Editing a minibinder against an AAA domain-containing protein

The target is an AAA domain-containing protein from Sinosporangium album.

Target sequence: MLPSVRTFIFIAGAPGVGKSTTAQLLRDRLDSPLFEFGWIPEFRNTGTRLTTYREDEALAFENLALVAKNYARHGFKNIIITDLEDKRIGELAEVYADYDYALFTLRMKDQGLLRRVC

Starting binder sequence: SFLKISDGTDEYQVIIYEIMYKTLEKKINKYLKKVREKLDDLSEEEKDEILKVLKEKLLEMLEPEVDFKIVN

In silico complex, binder last:
């Protein structure tokens, strides 16, 4: 049984918790678009003398929102977004103000042990 | 005794938990293969017993948690 439809699904959580793998498998079950933040900066060299890390991250976050919203404009639902920096999670209500979404935050009970096993 | 009517988001939470759990189990199995290679002077049956107990403990200690927030 498929769950309710939302325009966006955000997957957040600490490094190493499996956000990318979880997002990819969820995408496969929902047959929906997926955007990982880390894909966006790969369109050009970053960390050069042209821009700082903060400028590169800010531009990538802006571009991700533009591309993801364009999919929403074309009628896609359950658009999965993951790999955002933690500070951007607090900005979703403003940046995606015109859209419904669900935010899932992934954790493990023991992060130190998780690092040993991974 | 019904508490509330779900809008279906808790079904997503369950799906995500199941994915995380299966992914974690795969990582634990991979880790345990490496641990098995380091076990000396034990029979294969003794190794199986040790690793079974260790796997159960690791899954218990690492259990995934999924919180959610909805914006309509």
């Amino acid at each position: 049984m498929l769950p309710s439809v939302r325009t966006f699904i955000f997957i957040a959580g600490a490094p190493g918790v499996g956000k990318s793998t979880t997002a990819q498998l969820l995408r496969d079950r929902l047959d929906s678009p997926l955007f990982e933040f880390g894909w966006i900066p790969e369109f050009r060299n970053t960390g050069t003398r042209l821009t700082t890390y903060r400028e590169d991250e800010a531009l990538a976050f802006e571009n991700l929102a533009l591309v993801a919203k364009n999919y929403a404009r074309h009628g896609f639902k359950n658009i999965i977004i993951t790999d955002l920096e933690d500070k951007r999670i607090g900005e979703l209500a403003e940046v995606y103000a015109d859209y419904d979404y669900a935010l899932f935050t992934l954790r493990m009970k023991d992060q130190g042990l998780l690092r040993r096993v991974c | 005794s019904f508490l509330k009517i779900s809008d279906g988001t808790d079904e997503y939470q369950v799906i995500i938990y199941e994915i995380m759990y299966k992914t974690l189990e795969k990582k634990i199995n991979k880790y345990l293969k490496k641990v098995r290679e380091k076990l000396d002077d034990l029979s294969e049956e003794e190794k199986d017993e040790i690793l079974k107990v260790l796997k159960e403990k690791l899954l218990e200690m690492l259990e995934p948690e999924v919180d959610f927030k909805i914006v309509n």

Nothing here is measured in a lab: the structures, and each edit's effect on the interface, are computed predictions.

1. What happens when the binder's first helix takes E11Y and I19T together? The pair is computed to be neutral, and the starting design remains the baseline. Y11 keeps the old contact with target P3 and reaches target M1. The smaller, more polar T19 stays against target T22 but trades L25 and L26 for T21. A gain at one site may offset a loss at the other, though the pair cannot show this.

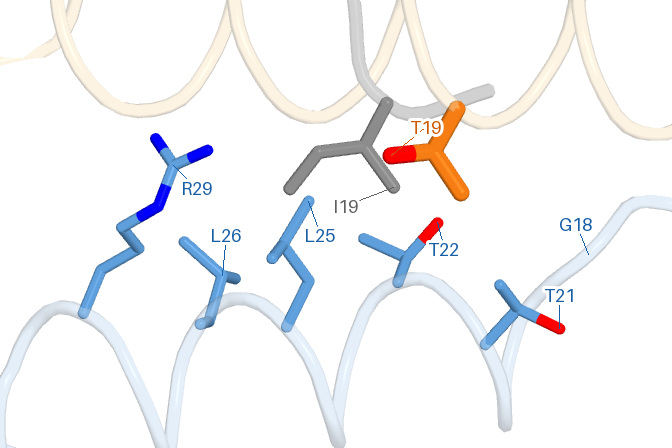
The I19T edit near target T21, T22, L25 and L26, with the old side chain in gray, the new one in orange and target residues in blue. The close-ups each come from a single predicted structure, whose polar contacts are dashed; a bond that most other predictions lack is treated as absent in the text.

2. How does the binder fare with Y12S in the first helix and N72E at its tail? The computed effect is neutral, so neither edit is kept. Y12 lies against target P3, S4, I9, L30 and F104 and hydrogen-bonds to N78 and the S4 backbone, whereas serine retains only F104. Position 72 hardly meets the target either way. Binder D10 gains a salt bridge to target R6 and binder Q13 settles against target F104, which may compensate for the missing ring.

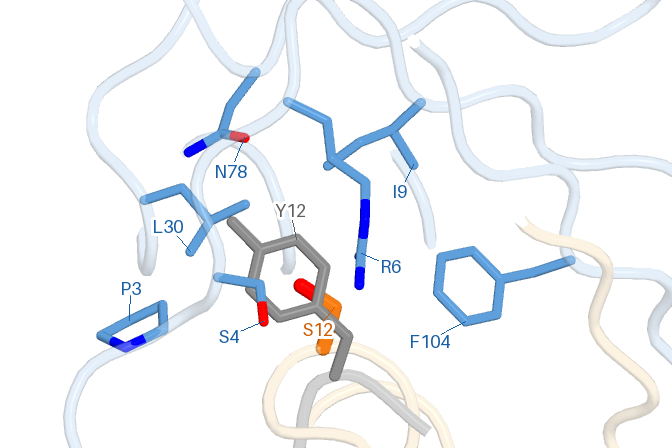
Y12S with target P3, S4, I9, L30, N78 and F104.

3. Does it matter if E18R reverses a charge on the first helix? The edit is computed to make little difference and is set aside. Binder E18 forms a salt bridge with target R29, while arginine finds no lasting partner. That bridge appears dispensable, as exposed charge pairs often are when water competes for them.

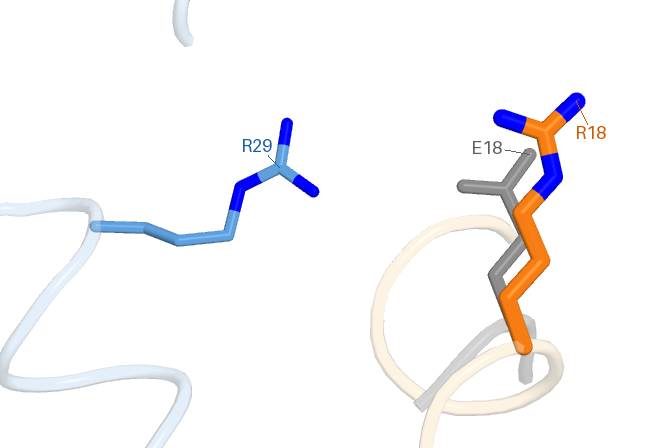
E18R beside target R29.

4. What about I19L in the first helix and L58F in the second, both still hydrophobic? Together they are computed to be unfavorable. L19 holds target L25 and L26 but lets go of T22, and binder I15 loses target R29. F58 keeps target L113 and adds V117. Shape may matter here as well as hydrophobicity, but either edit could be responsible.

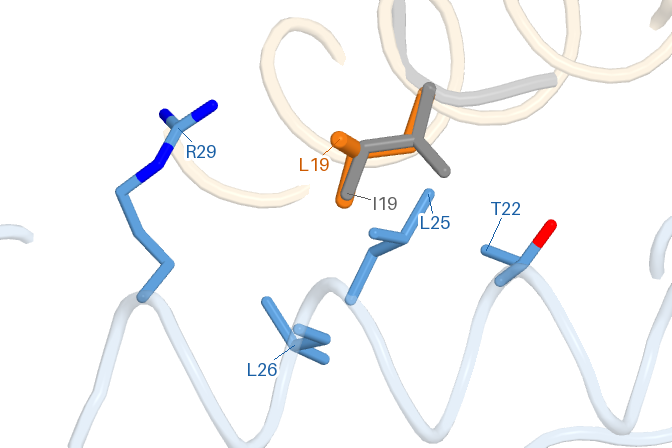
I19L with target T22, L25, L26 and R29.

5. What comes of M61E in the second helix with D67N in the binder's strand? They are computed to be neutral, and the baseline stands. E61 still touches target L113 and gains a backbone hydrogen bond with target D110, at the price of bringing like charges together. N67 loses the salt bridge to target R107 but preserves the backbone bond to T105. Strand pairing may count for more than the charge at this position.

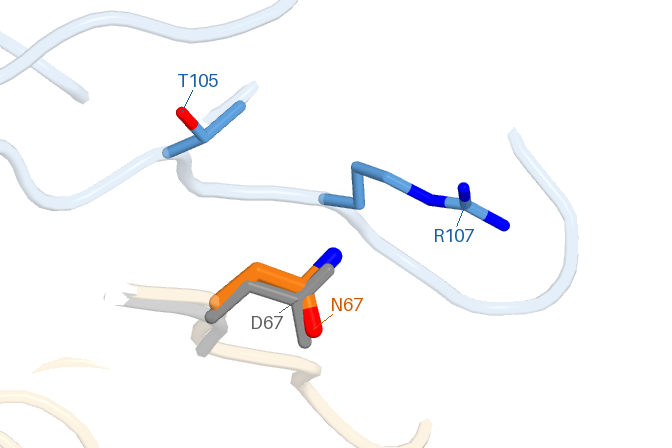
D67N with target T105 and R107.

6. How do D7E, in the opening loop, and L58P, in the second helix, change things? The result is computed to be unfavorable. E7 loses the backbone hydrogen bond that D7 makes to target S4, and P58 gives up target L113. Binder K27 and Y31 also come away from target C118 and V117. Proline lacks the amide hydrogen that a helix uses for bonding, so it may disturb this end of the interface, although its effect is not isolated.

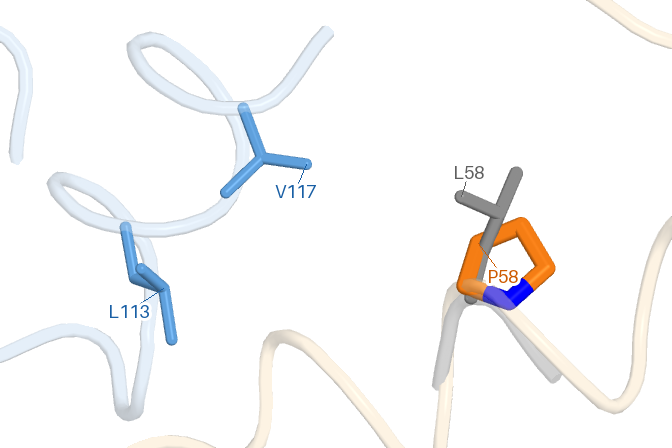
L58P with target L113 and V117.

7. What does Y12Q do on its own in the first helix? It is computed to be favorable and becomes the new baseline. Glutamine gives up tyrosine's contacts with target P3 and L30, keeps those with S4, I9, F104 and N78, and adds a hydrogen bond to R6. Nearby, binder D10 forms a salt bridge with target R6 and binder E11 bonds to the target's S4 backbone. This partly polar site seems to suit an amide that can both donate and accept hydrogen bonds, with a reach that serine lacks.

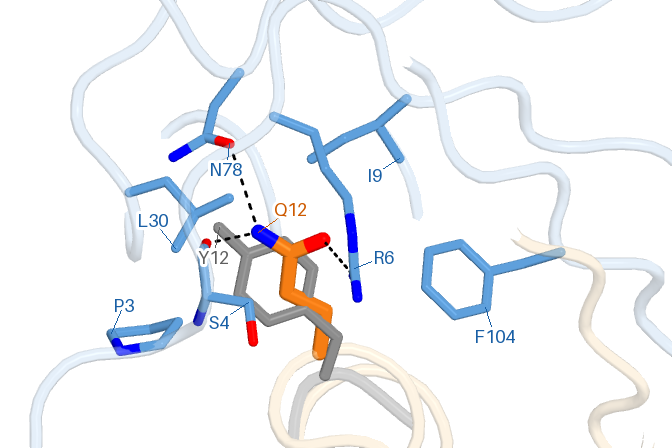
Y12Q among target S4, R6, I9, N78 and F104.

8. Does lengthening a first-helix side chain with T23E have an effect? It is computed to be neutral and is not carried forward. Threonine only grazes target T21 and L25, while glutamate rests against both. It gains no salt bridge or hydrogen bond, and the extra contact alone seems to be worth little.

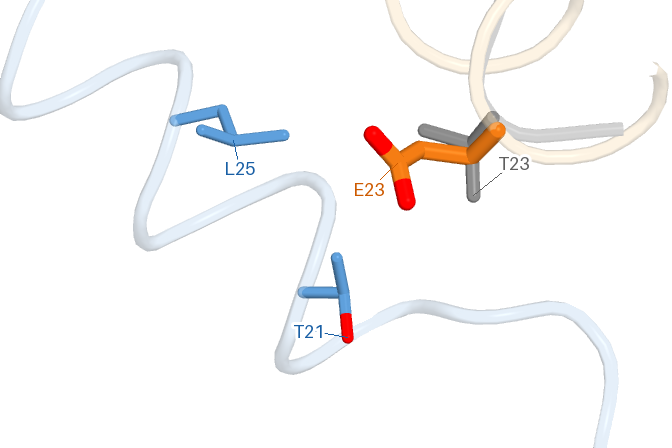
T23E beside target T21 and L25.

9. What follows from E63R, in the loop before the strand, with K69Q in the strand itself? The computed outcome is essentially unchanged. R63 replaces a salt bridge to target K109 with a close approach of like charges, but makes a backbone hydrogen bond to that residue, as does binder L62. Q69 retains the backbone bond to target L103. Backbone bonds need no particular side chain, which may explain the tolerance.

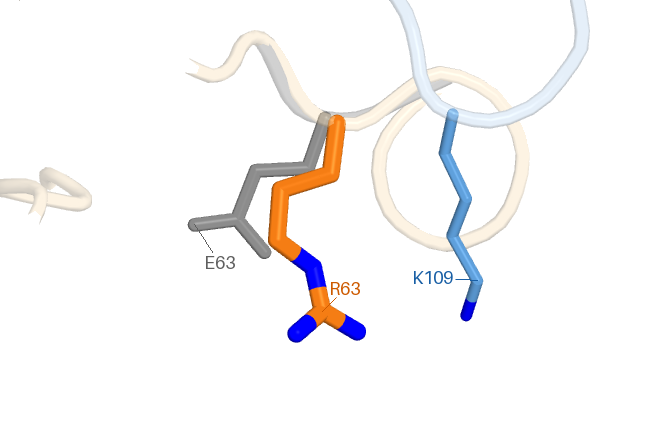
E63R beside target K109.

10. What is the effect of I19P, midway along the first helix? It is computed to be strongly unfavorable. Proline touches target T21, T22 and L25 but loses L26. Further away, binder D10 loses its salt bridge to target R6, and binder E11 loses its bond to target S4. Threonine also gives up L26 in trial 1 without a net penalty, so distortion of the helix is the likelier cause.

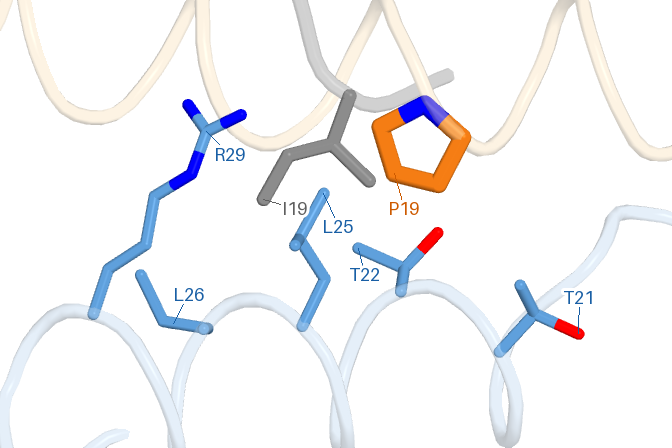
I19P with target T21, T22, L25 and L26.

11. How does V66Y, which puts an aromatic ring on the strand, turn out? The edit is computed to be unfavorable. Tyrosine meets the same target residues as valine, F104 and L106, but binder Q12 loses target F104 and binder I70 loses target A102. New backbone bonds to target L2 do not make up the difference. The ring may crowd the area where the binder's helix and strand share F104.

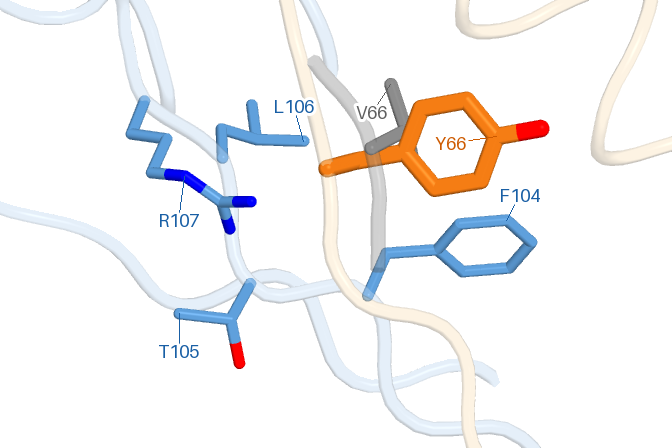
V66Y with target F104 and L106.

12. What results from E60D in the second helix and V71E near the strand's end? This combination is computed to be unfavorable. D60 gains a backbone hydrogen bond to target K109, and E71 keeps valine's packing and backbone bond with target Y101. The contacts do not explain the decline. Glutamate generally suits strands less than valine does, and aspartate suits helices less than glutamate, so either edit could contribute.

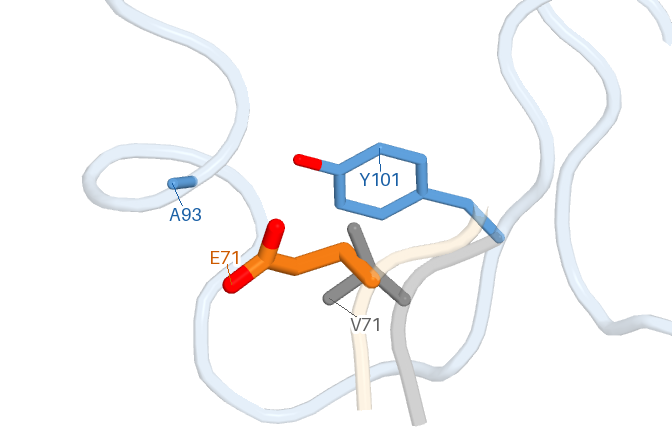
V71E with target A93 and Y101.

13. What if the first helix receives tyrosines through E18Y and M20Y? The computed effect is unfavorable. Y18 has no stable target contact, where E18 only brushes R29. Y20 keeps methionine's contact with target L106, reaches V17 and R107, and hydrogen-bonds to the R107 backbone, but binder P64 loses target M108. Since position 18 tolerates arginine, crowding by Y20 is a reasonable though unproven explanation.

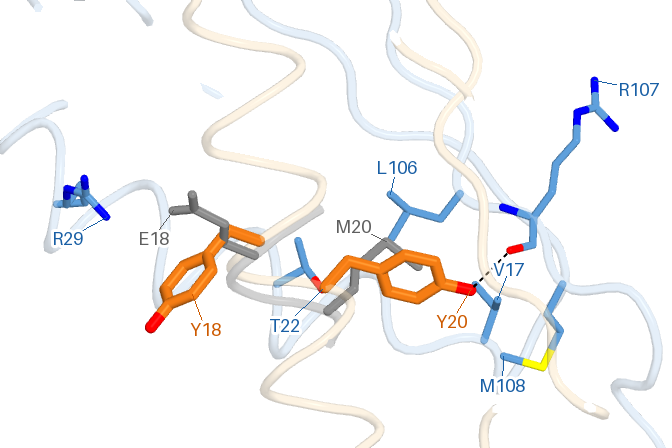
M20Y and E18Y with target V17, R29, L106, R107 and M108.

14. Where does P64M, at the start of the strand, leave the design? The change is computed to be unfavorable. Both side chains lie against target M108, while binder L62 exchanges its contact with target D110 for a backbone bond to K109. These small shifts offer no clear reason. Proline's rigidity may help position the strand here, in contrast to its apparent effect within a helix.

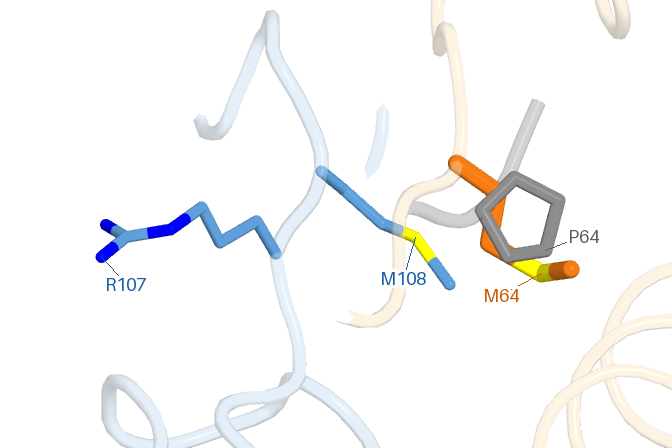
P64M beside target R107 and M108.

15. Does a larger ring, from Y31W in the first helix, alter the picture? It is computed to be neutral, and tyrosine stays. Either ring rests on target V117, so the added bulk finds no new partner. Binder E18 regains its salt bridge to target R29 with no evident benefit, in keeping with trial 3.

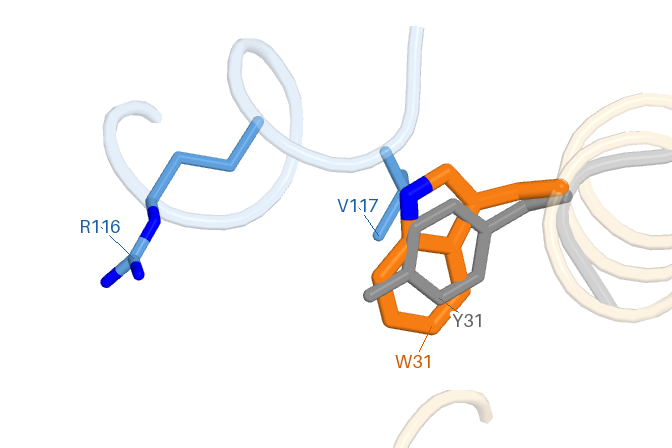
Y31W with target R116 and V117.

16. What does removing a charge from the second helix with E60Q do? The computed effect is negligible, leaving the baseline in place. Glutamate and glutamine both only skim target K109, so the charge probably contributes little at this peripheral position.

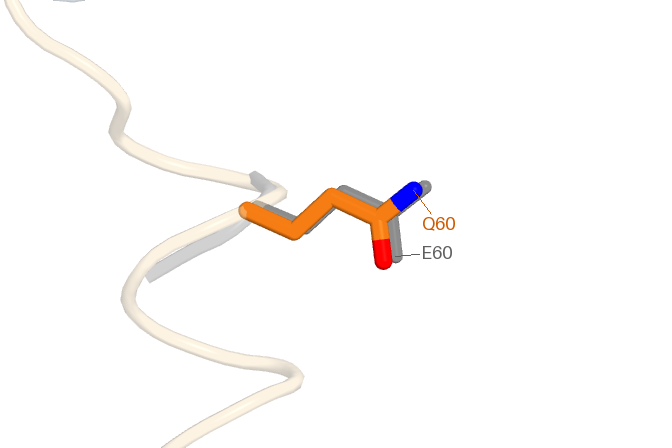
The E60Q edit, with no target residue close enough to be drawn.

17. How does L58A in the second helix work alongside E63L in the following loop? The two are computed to be unfavorable. Alanine scarcely reaches target L113, which leucine covers, and L63 loses the salt bridge to target K109. That bridge also disappears in trial 9 without a net cost, which points tentatively to position 58. Every pair that replaces binder L58 has fared worse, though none isolates it.

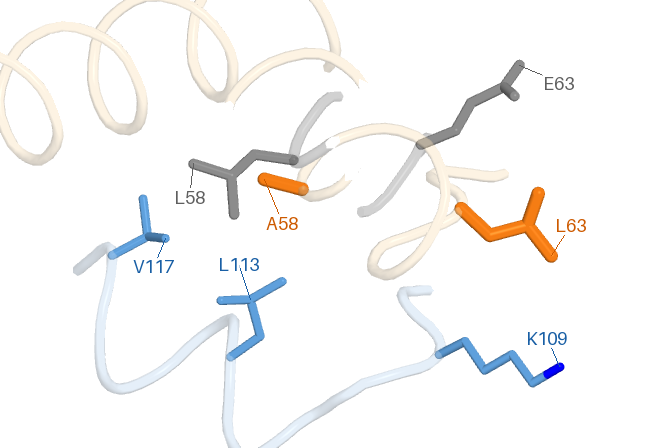
E63L and L58A with target K109, L113 and V117.

18. What happens when L24F enlarges a hydrophobic residue in the first helix? The edit is computed to be unfavorable. Phenylalanine keeps leucine's contact with target M108 and adds L114, so lost contacts cannot account for the result. The rigid ring may fit poorly between the binder's helices and the target.

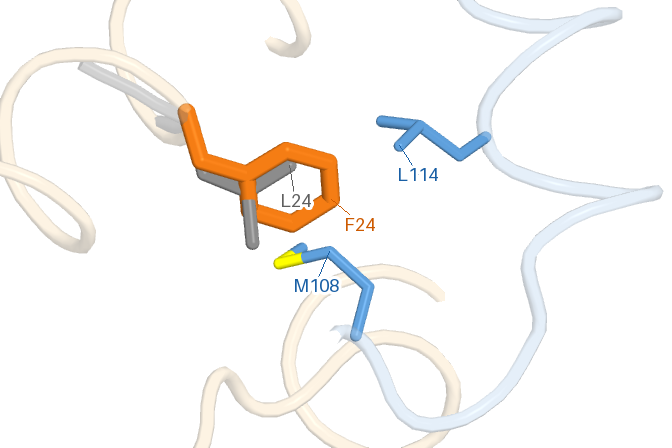
L24F with target M108 and L114.

19. What do L62I, at the end of the second helix, and F68M, in the strand, do together? They are computed to be favorable, and both enter the baseline. I62 keeps target L113 and L114, swaps the charged D110 for the hydrophobic M108, and forms a backbone hydrogen bond with K109. M68 stays against target F104, as phenylalanine does, and binder Q12 gains target L30. Isoleucine may match its nonpolar surroundings better, and flexible methionine may ease packing around F104, but neither can be credited alone.

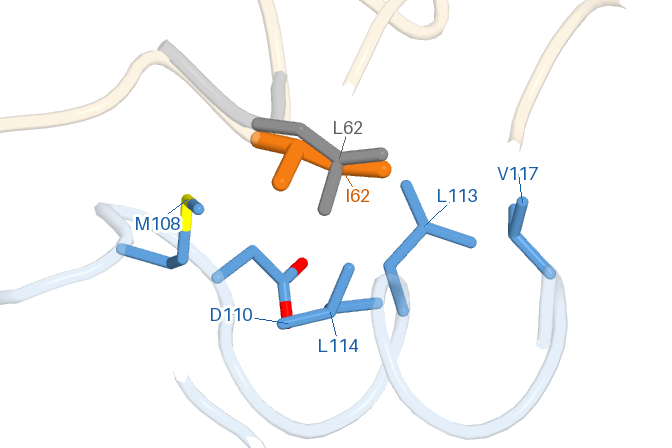
L62I with target M108, D110, L113 and L114.

The best design overall carries Y12Q, L62I and F68M, and its confidently predicted interface is computed to be far more favorable than the starting one.

Final binder sequence: SFLKISDGTDEQQVIIYEIMYKTLEKKINKYLKKVREKLDDLSEEEKDEILKVLKEKLLEMIEPEVDMKIVN

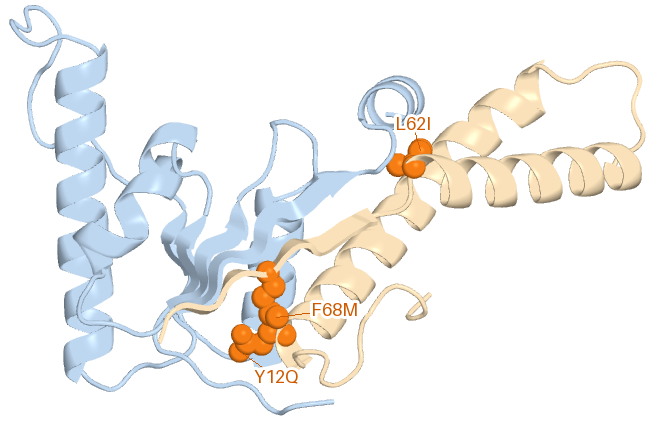
The whole final complex, with the target in pale blue, the binder in pale orange and the side chains that differ from the start as orange spheres.

For this target, the predictions favor a binder strand whose residues 65, 67, 69 and 71 make backbone bonds to target R107, T105, L103 and Y101. Beside it, they favor a glutamine at binder position 12 that bonds to target S4, R6 and N78. Moderately sized hydrophobic side chains carry the rest: binder I16, V66 and M68 around target F104, binder I19 against target T22, L25 and L26, and binder L58 and I62 on the patch formed by target M108, L113, L114 and V117.

The predictions weigh against proline inside the helices, replacing binder P64 with methionine, and aromatic rings at binder positions 24, 66 and possibly 20. Charges at binder positions 18, 60, 63 and 67 appear to matter little, and added contact is not by itself a sign of stronger predicted binding.